# Mutating a minibinder against an Actinomyces cupin

The target was a cupin domain-containing protein from Actinomyces.

Target sequence: MTISETTSSARDSSVHTGLSADFPMTTGEKKVREVVNNELLVVVEFVLGADQLIHEEEPSPMPTVLHVLEGTIRFFIDGIEHELSAGDVAYMATGARHGGRSVSAARFSLVGLKQGGASV

Starting binder sequence: EPGLIAEAYQLAVERGLQPLVDMFASLFFTPQIDDDADEIRREYERRFRRIARRHARTRRLRRLYRRIRRLLRRLFRRLRRR

In silico complex, binder last:
């Protein structure tokens, strides 16, 4: 059996509702939901409490869009730190070193573009 | 030691190993939850074993999968240090 954490098909549309209602930002726990994972891209949503590590500095394996939905995070990209709040967007190219920590309880999404449809 | 996921992902892309591309993309976006590190490791090792059983059918492919497994194990040793 092939790994059935199997991606969905990029030919199929989907709708994902209720995400903001499912987790209060006051819990203090980190949670992630994989919203979409098909052959072209992956979409995840993170929720975390204040003053929590998002992750340690890592080079990005793929082009990645980060969109802050609620709260504030402090996020560095290639050595430059940014304070990002609801509505702010960051783009990390392949290889960009990034990482960060929440300032407040926060919610953000990440969209990663898989190599199959884009440059290295 | 930083960038092990990116290294594994790139190797899978270069060699056309789509199930591993999908797995490492998923792993990269999985939060490193301090209390769940062993659970995450076991889940992804299970996924890797399933993929290898189905797809590593030649001596060359088995050698390649072994390289990638070593990267995965190095990653999880690093995560345990937290």
């Amino acid at each position: 059996m092939t790994i059935s954490e199997t991606t969905s098909s990029a030919r199929d549309s989907s709708v994902h509702t209720g995400l903001s209602a499912d987790f209060p930002m006051t819990t203090g726990e980190k949670k992630v939901r994989e919203v979409v994972n098909n052959e072209l891209l992956v979409v995840v949503e993170f929720v975390l409490g204040a003053d929590q590590l998002i992750h340690e500095e890592e080079p990005s394996p793929m082009p990645t869009v980060l969109h802050v939905l609620e709260g504030t995070i402090r996020f560095f990209i290639d050595g430059i730190e940014h304070e990002l709040s609801a509505g702010d967007v960051a783009y990390m190219a392949t290889g960009a070193r990034h990482g960060g920590r929440s300032v407040s309880a926060a919610r953000f999404s990440l969209v990663g573009l898989k190599q199959g449809g884009a440059s290295v | 030691e930083p960038g092990l996921i990116a290294e594994a992902y790139q190797l899978a892309v270069e060699r056309g190993l789509q199930p591993l591309v999908d797995m490492f993309a998923s792993l990269f976006f999985t939060p490193q939850i301090d209390d769940d590190a062993d659970e995450i490791r076991r889940e992804y090792e299970r996924r890797f074993r399933r993929i290898a059983r189905r797809h590593a059918r030649t001596r060359r492919l088995r050698r390649l999968y072994r390289r990638i497994r070593r990267l995965l194990r190095r990653l999880f040793r690093r995560l345990r240090r937290r």

Nothing was measured at the bench: every structure and every outcome here came from computational prediction.

## The helix 2 face and its neighbours

The first mutant, S26→R in helix 2 of the binder, was predicted to strengthen binding and became the baseline. Serine had hydrogen-bonded to target E34. Arginine made a salt bridge with that glutamate and was long enough to lie against target S4 and hydrogen-bond to the backbone of S4 and T6. Tying down the target's N-terminal segment probably helped.

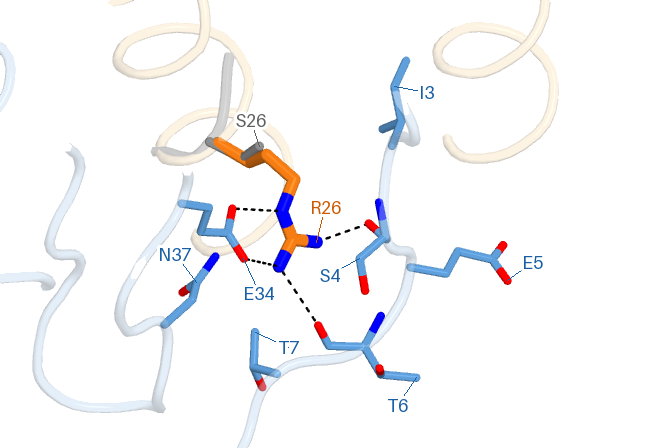
Binder S26→R near target S4, T6 and E34, with the old side chain in gray, the new one in orange and target residues in blue. These views use one predicted model apiece and draw its polar contacts as dashes; only those that persist from model to model count as bonds in the text.

With Y9→S and F28→W together, predicted affinity fell, and neither was kept. In helix 1, Y9 had covered target P61 and M62, whereas serine touched target Q115 and hydrogen-bonded to the backbone of K114. In helix 2, tryptophan still met target P61, as phenylalanine had. Losing the tyrosine's nonpolar surface was a plausible cost, but the bulkier ring at 28 could also have been responsible.

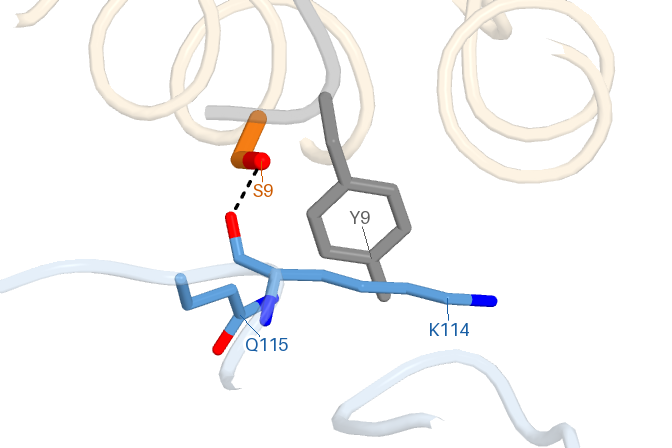
Binder Y9→S beside target K114 and Q115, with the old binder superposed on the new pose.

The double mutant P31→K and I33→V, at the end of helix 2, scored above the baseline and replaced it. Proline had rested against target V32, while lysine formed a salt bridge with target E58, part of a run of glutamates well suited to a positive charge. Valine reached target L53 where isoleucine had lacked a steady partner, and binder Q32 settled against target K30 and V32. The gain could not be assigned to either mutation alone.

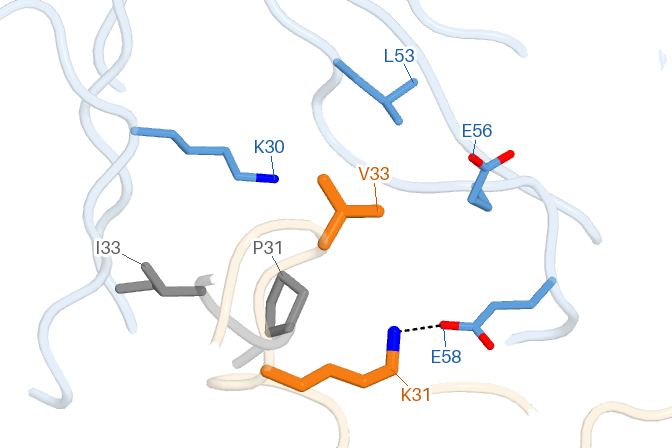
Binder P31→K and I33→V with target K30, L53, E56 and E58, the old binder overlaid on the new pose.

The modelled interaction got weaker with H55→Y in binder helix 3, so histidine stayed. Neither side chain made a lasting contact with the target. Some way off, binder Q32 moved from target V32 to the target's own H55, and binder T30 and V33 picked up V32. These shifts did not clearly explain the loss.

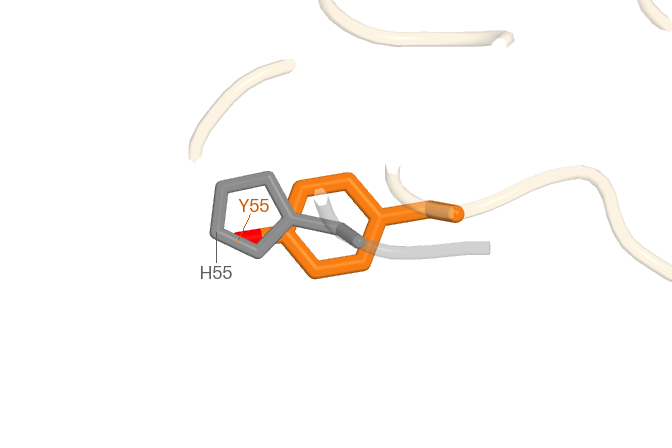
Binder H55→Y, with no target residue near enough to draw.

Q32→L in helix 2 left predicted affinity about where it was and was not adopted. Glutamine had lain along target K30, K31 and V32. Leucine instead sat against target F46 and made a main-chain hydrogen bond with the backbone of target H55, while binder V33 gained target K30, V32 and F46. One arrangement seemed to have been traded for another of similar worth.

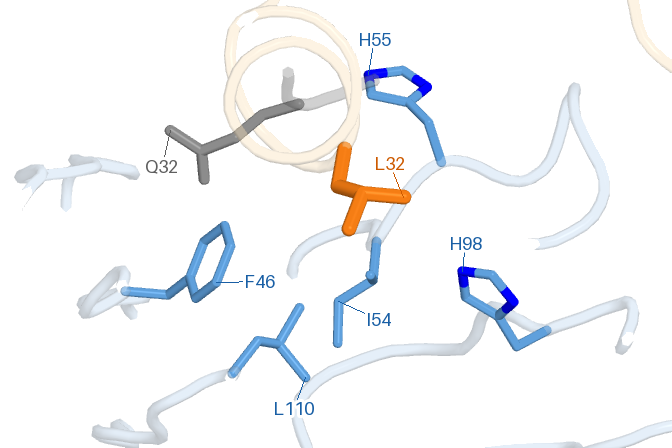
Binder Q32→L among target F46, I54, H55, H98 and L110, with the old binder superposed on the new pose.

In helix 4, L75→F scored level with the baseline, which was retained. Neither residue held a steady contact with the target in this pose, so the larger ring apparently had nothing to add.

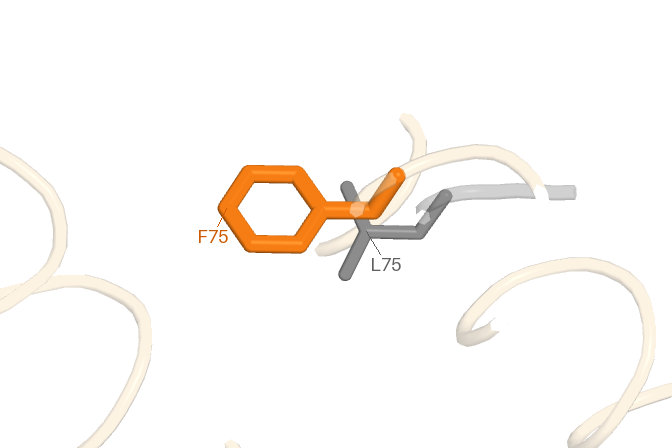
Binder L75→F, with no target residue within drawing distance.

## Around the target's P59–P61 loop

F28→Y was computed to be unfavorable and was dropped. Tyrosine kept the phenylalanine's contact with target P61, added one with target E58 and hydrogen-bonded to target H98, while binder Q32 lost target K30. The new hydrogen bond may not have repaid the cost of taking a hydroxyl out of water.

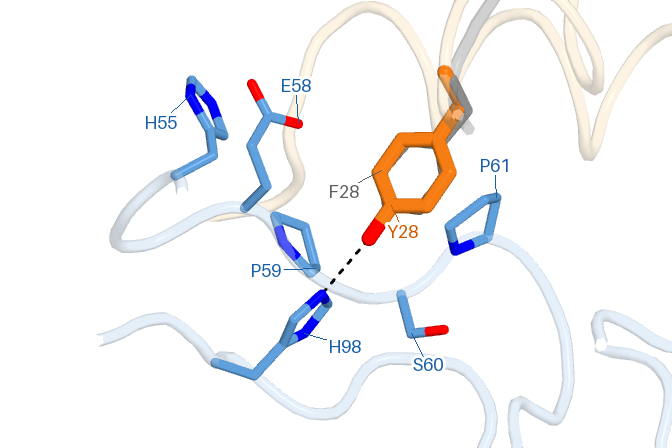
Binder F28→Y beside target E58, P61 and H98.

Predicted affinity fell steeply for Q18→M with F28→V, both in helix 2, and the baseline stood. Q18 had only grazed target E39, whereas F28 had leaned on target P61. The mutant could not be placed reliably on the target, so there were no new contacts to interpret. Removing the ring was the likelier cause, though the valine was never tested alone.

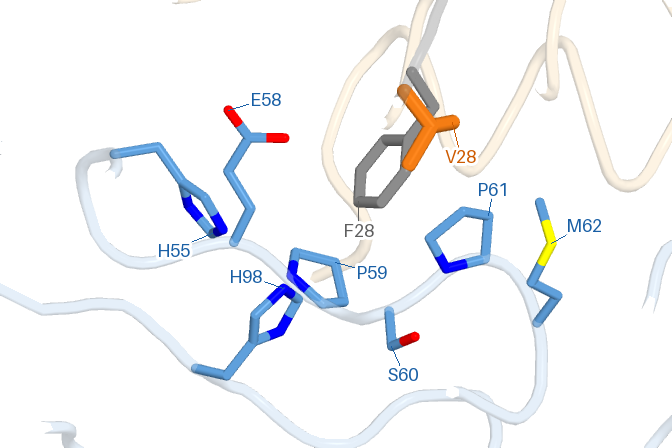
Binder F28→V with target P59, P61, M62 and H98.

P2→I, in the binder's N-terminal loop, scored below the baseline and was discarded. Both residues merely brushed target P59 and R97, so the local contacts offered no explanation. Farther away, binder Q32 gave up target K30 and V32 to binder V33 and moved to target H55.

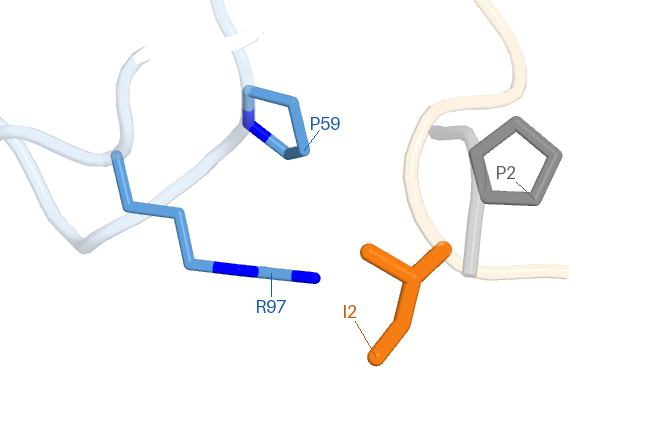
Binder P2→I near target P59 and R97, the old binder overlaid on the new pose.

## The target's N-terminal segment and nonpolar patches

The reversion R26→S made the modelled interaction stronger and was carried forward. Arginine's contacts with target I3, S4 and T6 disappeared, and its salt bridge with target E34 became a hydrogen bond again. Binder I5 and A6 gained backbone hydrogen bonds to target E58, although binder E1, A6 and D22 let go of target R97, P61 and T7, respectively. K31 and V33 had arrived since arginine was first favored, so the preference at 26 depended on context. Perhaps serine now let helix 1 settle toward target E58.

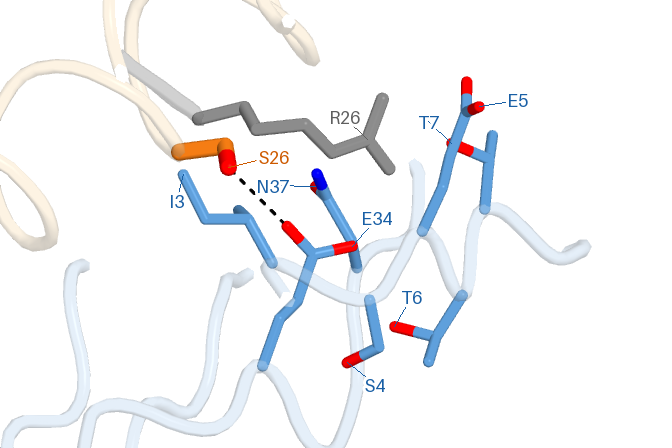
Binder R26→S near target I3, S4, T6 and E34.

Predicted affinity rose with A6→L and Q32→L, and this mutant became the baseline. In helix 1, alanine had offered a backbone hydrogen bond to target E58, while leucine spanned target P59 and P61. At 32, leucine gave up glutamine's side-chain hydrogen bonds to target H98 and the H55 backbone, kept the main-chain bond to H55, and nestled against target F46 and I54. Both leucines thus found nonpolar partners. Q32→L had been neutral alone, which hinted at a role for L6, but that was on an earlier baseline and did not settle the credit.

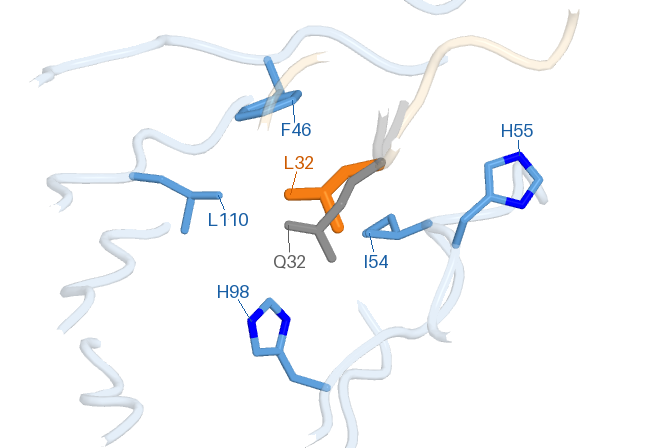
Binder Q32→L with target F46, I54, H55 and H98.

Combining E1→D with R47→V was predicted to weaken binding greatly, and both were rejected. At the binder's N-terminus, aspartate preserved the backbone hydrogen bond to target R97. In helix 3, R47 had hydrogen-bonded to the backbone of target I3 and lain along E5, whereas valine only touched I3. Binder F28 also lost target E58 and P59. The contacts pointed toward the loss of a long, positive side chain beside the acidic E5, without isolating it.

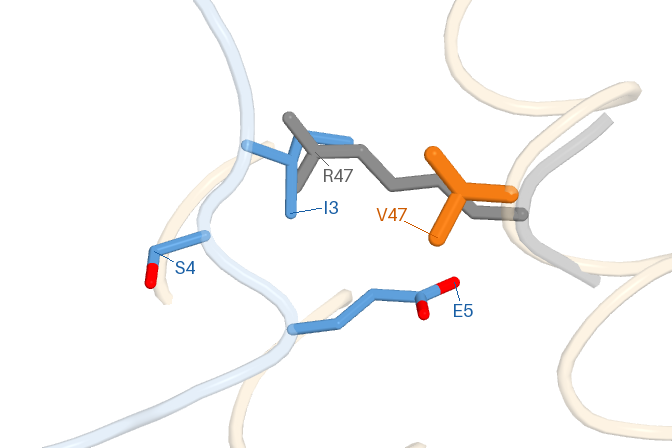
Binder R47→V beside target I3, S4 and E5.

S26→V scored far below the baseline, so serine remained. Both side chains touched target I3, but elsewhere binder F28 lost target E58, R47 lost target E5 and L79 lost target E57. Size alone was an unlikely cause, since arginine had once been favored here. Valine is branched close to the backbone and has no polar group, and either feature may have disturbed the seating of helix 2.

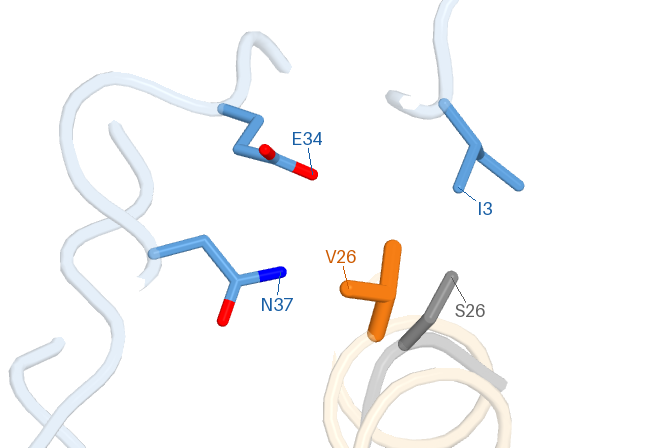
Binder S26→V with target I3, E34 and N37.

The modelled interaction became much weaker with F28→L, which was not kept. By this stage the phenylalanine lay against target E58, P59, S60, P61 and H98, and leucine held only P61. The binder shifted, losing the backbone hydrogen bonds from its E1 to target R97 and from its L4 and I5 to target E58. Taken with the tyrosine mutant, and consistent with the double mutants carrying tryptophan and valine, this suggested a site fitted to a plain phenyl ring.

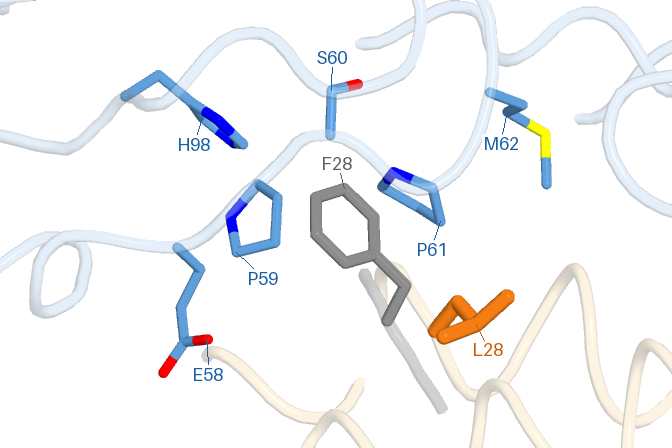
Binder F28→L beside target E58 through M62 and H98.

## The charged rim

Q18→R with V33→D was computed to be strongly unfavorable, leaving the baseline unchanged. Glutamine had skimmed target E39, G116 and G117. Arginine hydrogen-bonded to the E39 backbone but brought its positive charge close to target K114. V33 had contacted target K30 and F46, with a backbone hydrogen bond to K30, while aspartate scarcely reached that lysine. Charge repulsion, the loss of a nonpolar contact or both could have accounted for the drop.

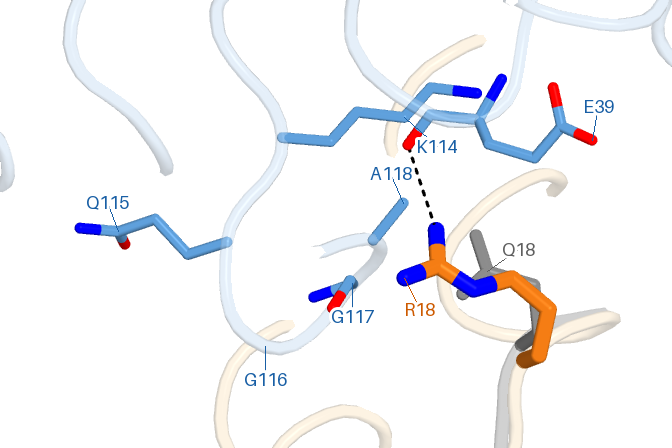
Binder Q18→R near target E39, K114, G116 and G117.

D22→N in helix 2 lowered predicted affinity, and aspartate was retained. It had touched target T7 and formed a salt bridge with target K114, whereas asparagine made only a hydrogen bond to K114. Binder F29 also slipped away from target T64 and G112. Because the two side chains are so similar in shape, the negative charge was probably what mattered.

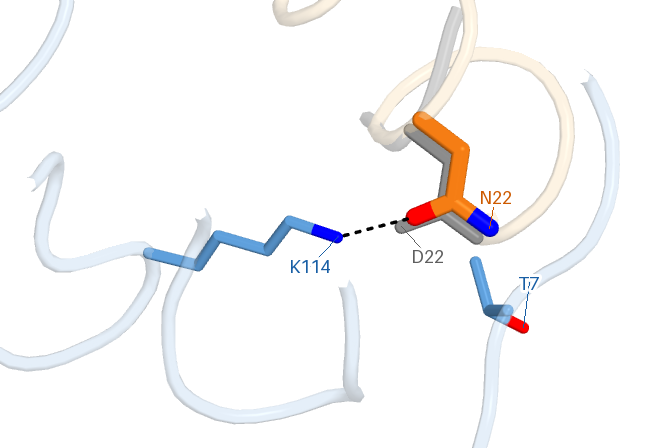
Binder D22→N with target T7 and K114.

R50→N in helix 3 made no appreciable difference to predicted binding and was not taken up. Arginine's salt bridge with target E5 vanished, and asparagine found no regular partner. That ion pair apparently contributed little, as is common when water competes for the charges.

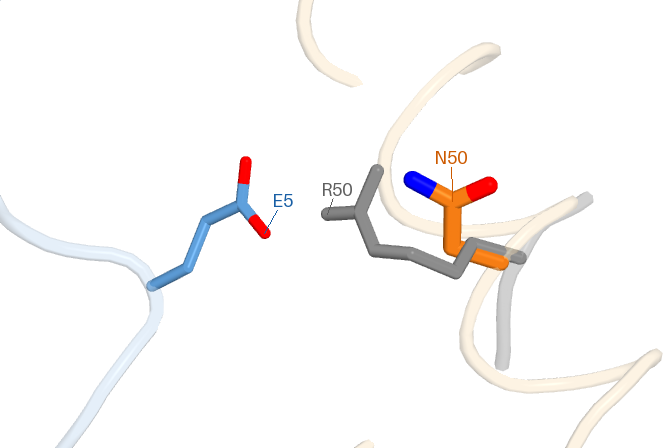
Binder R50→N beside target E5.

K31→G was predicted to weaken binding, so lysine stayed. In this baseline it had formed a salt bridge with target E57 and lain against E58. Glycine made no persistent contact, and binder L4 and I5 lost their backbone hydrogen bonds to target E58. The missing charge was a likely cause, though glycine's flexibility may also have loosened helix 2.

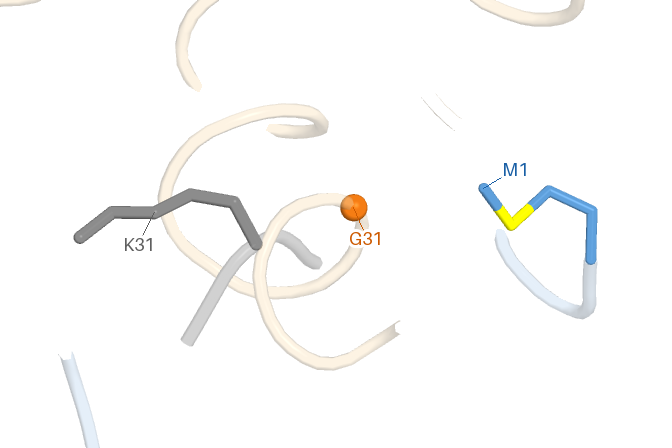
Binder K31→G with target M1, the old binder superposed on the new pose.

## The interface as a whole

The best design was the baseline reached with A6→L and Q32→L. It also carried P31→K and I33→V, with position 26 back at serine. It scored far above the starting binder, and its interface was predicted with confidence.

Final binder sequence: EPGLILEAYQLAVERGLQPLVDMFASLFFTKLVDDDADEIRREYERRFRRIARRHARTRRLRRLYRRIRRLLRRLFRRLRRR

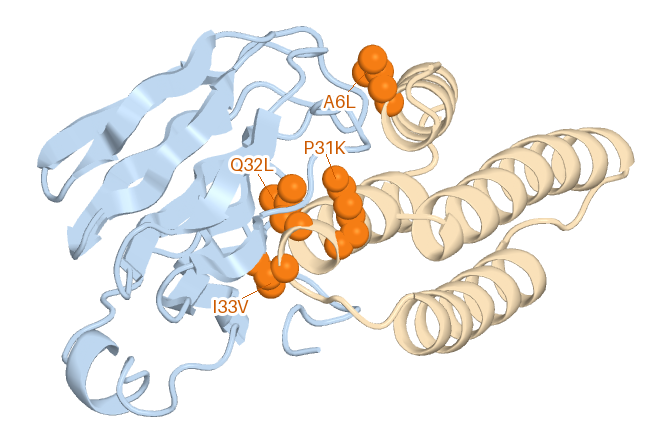
The final complex, with the target in pale blue, the binder in pale orange and the side chains that differ from the start as orange spheres.

The predictions favored a nonpolar centre built on binder helix 2. Phenylalanine was preferred at 28, against the target's E58–P61 loop and H98. Binder F29, never mutated, sat among target V42, V44, F46 and L110, while aliphatic residues at binder 32 and 33 covered target F46 and its surroundings. From helix 1, leucine at 6 and tyrosine at 9 lay over target P59, P61 and M62, although positions 6, 9 and 33 were changed only in double mutants.

Around that centre, the predictions favored complementary charges: an acid at binder 22 for target K114, lysine at 31 for target E57 and E58, and probably arginine at 47 for target I3 and E5. Serine suited binder position 26 in the final context, and positions 50 and 75 tolerated the mutations tried. They argued against replacing binder F28, putting valine at 26, neutralizing 22 or placing glycine at 31, and less certainly against arginine at 18 or aspartate at 33. Binder P2→I and H55→Y were also disfavored, so even positions with little or no target contact could not be assumed free to change.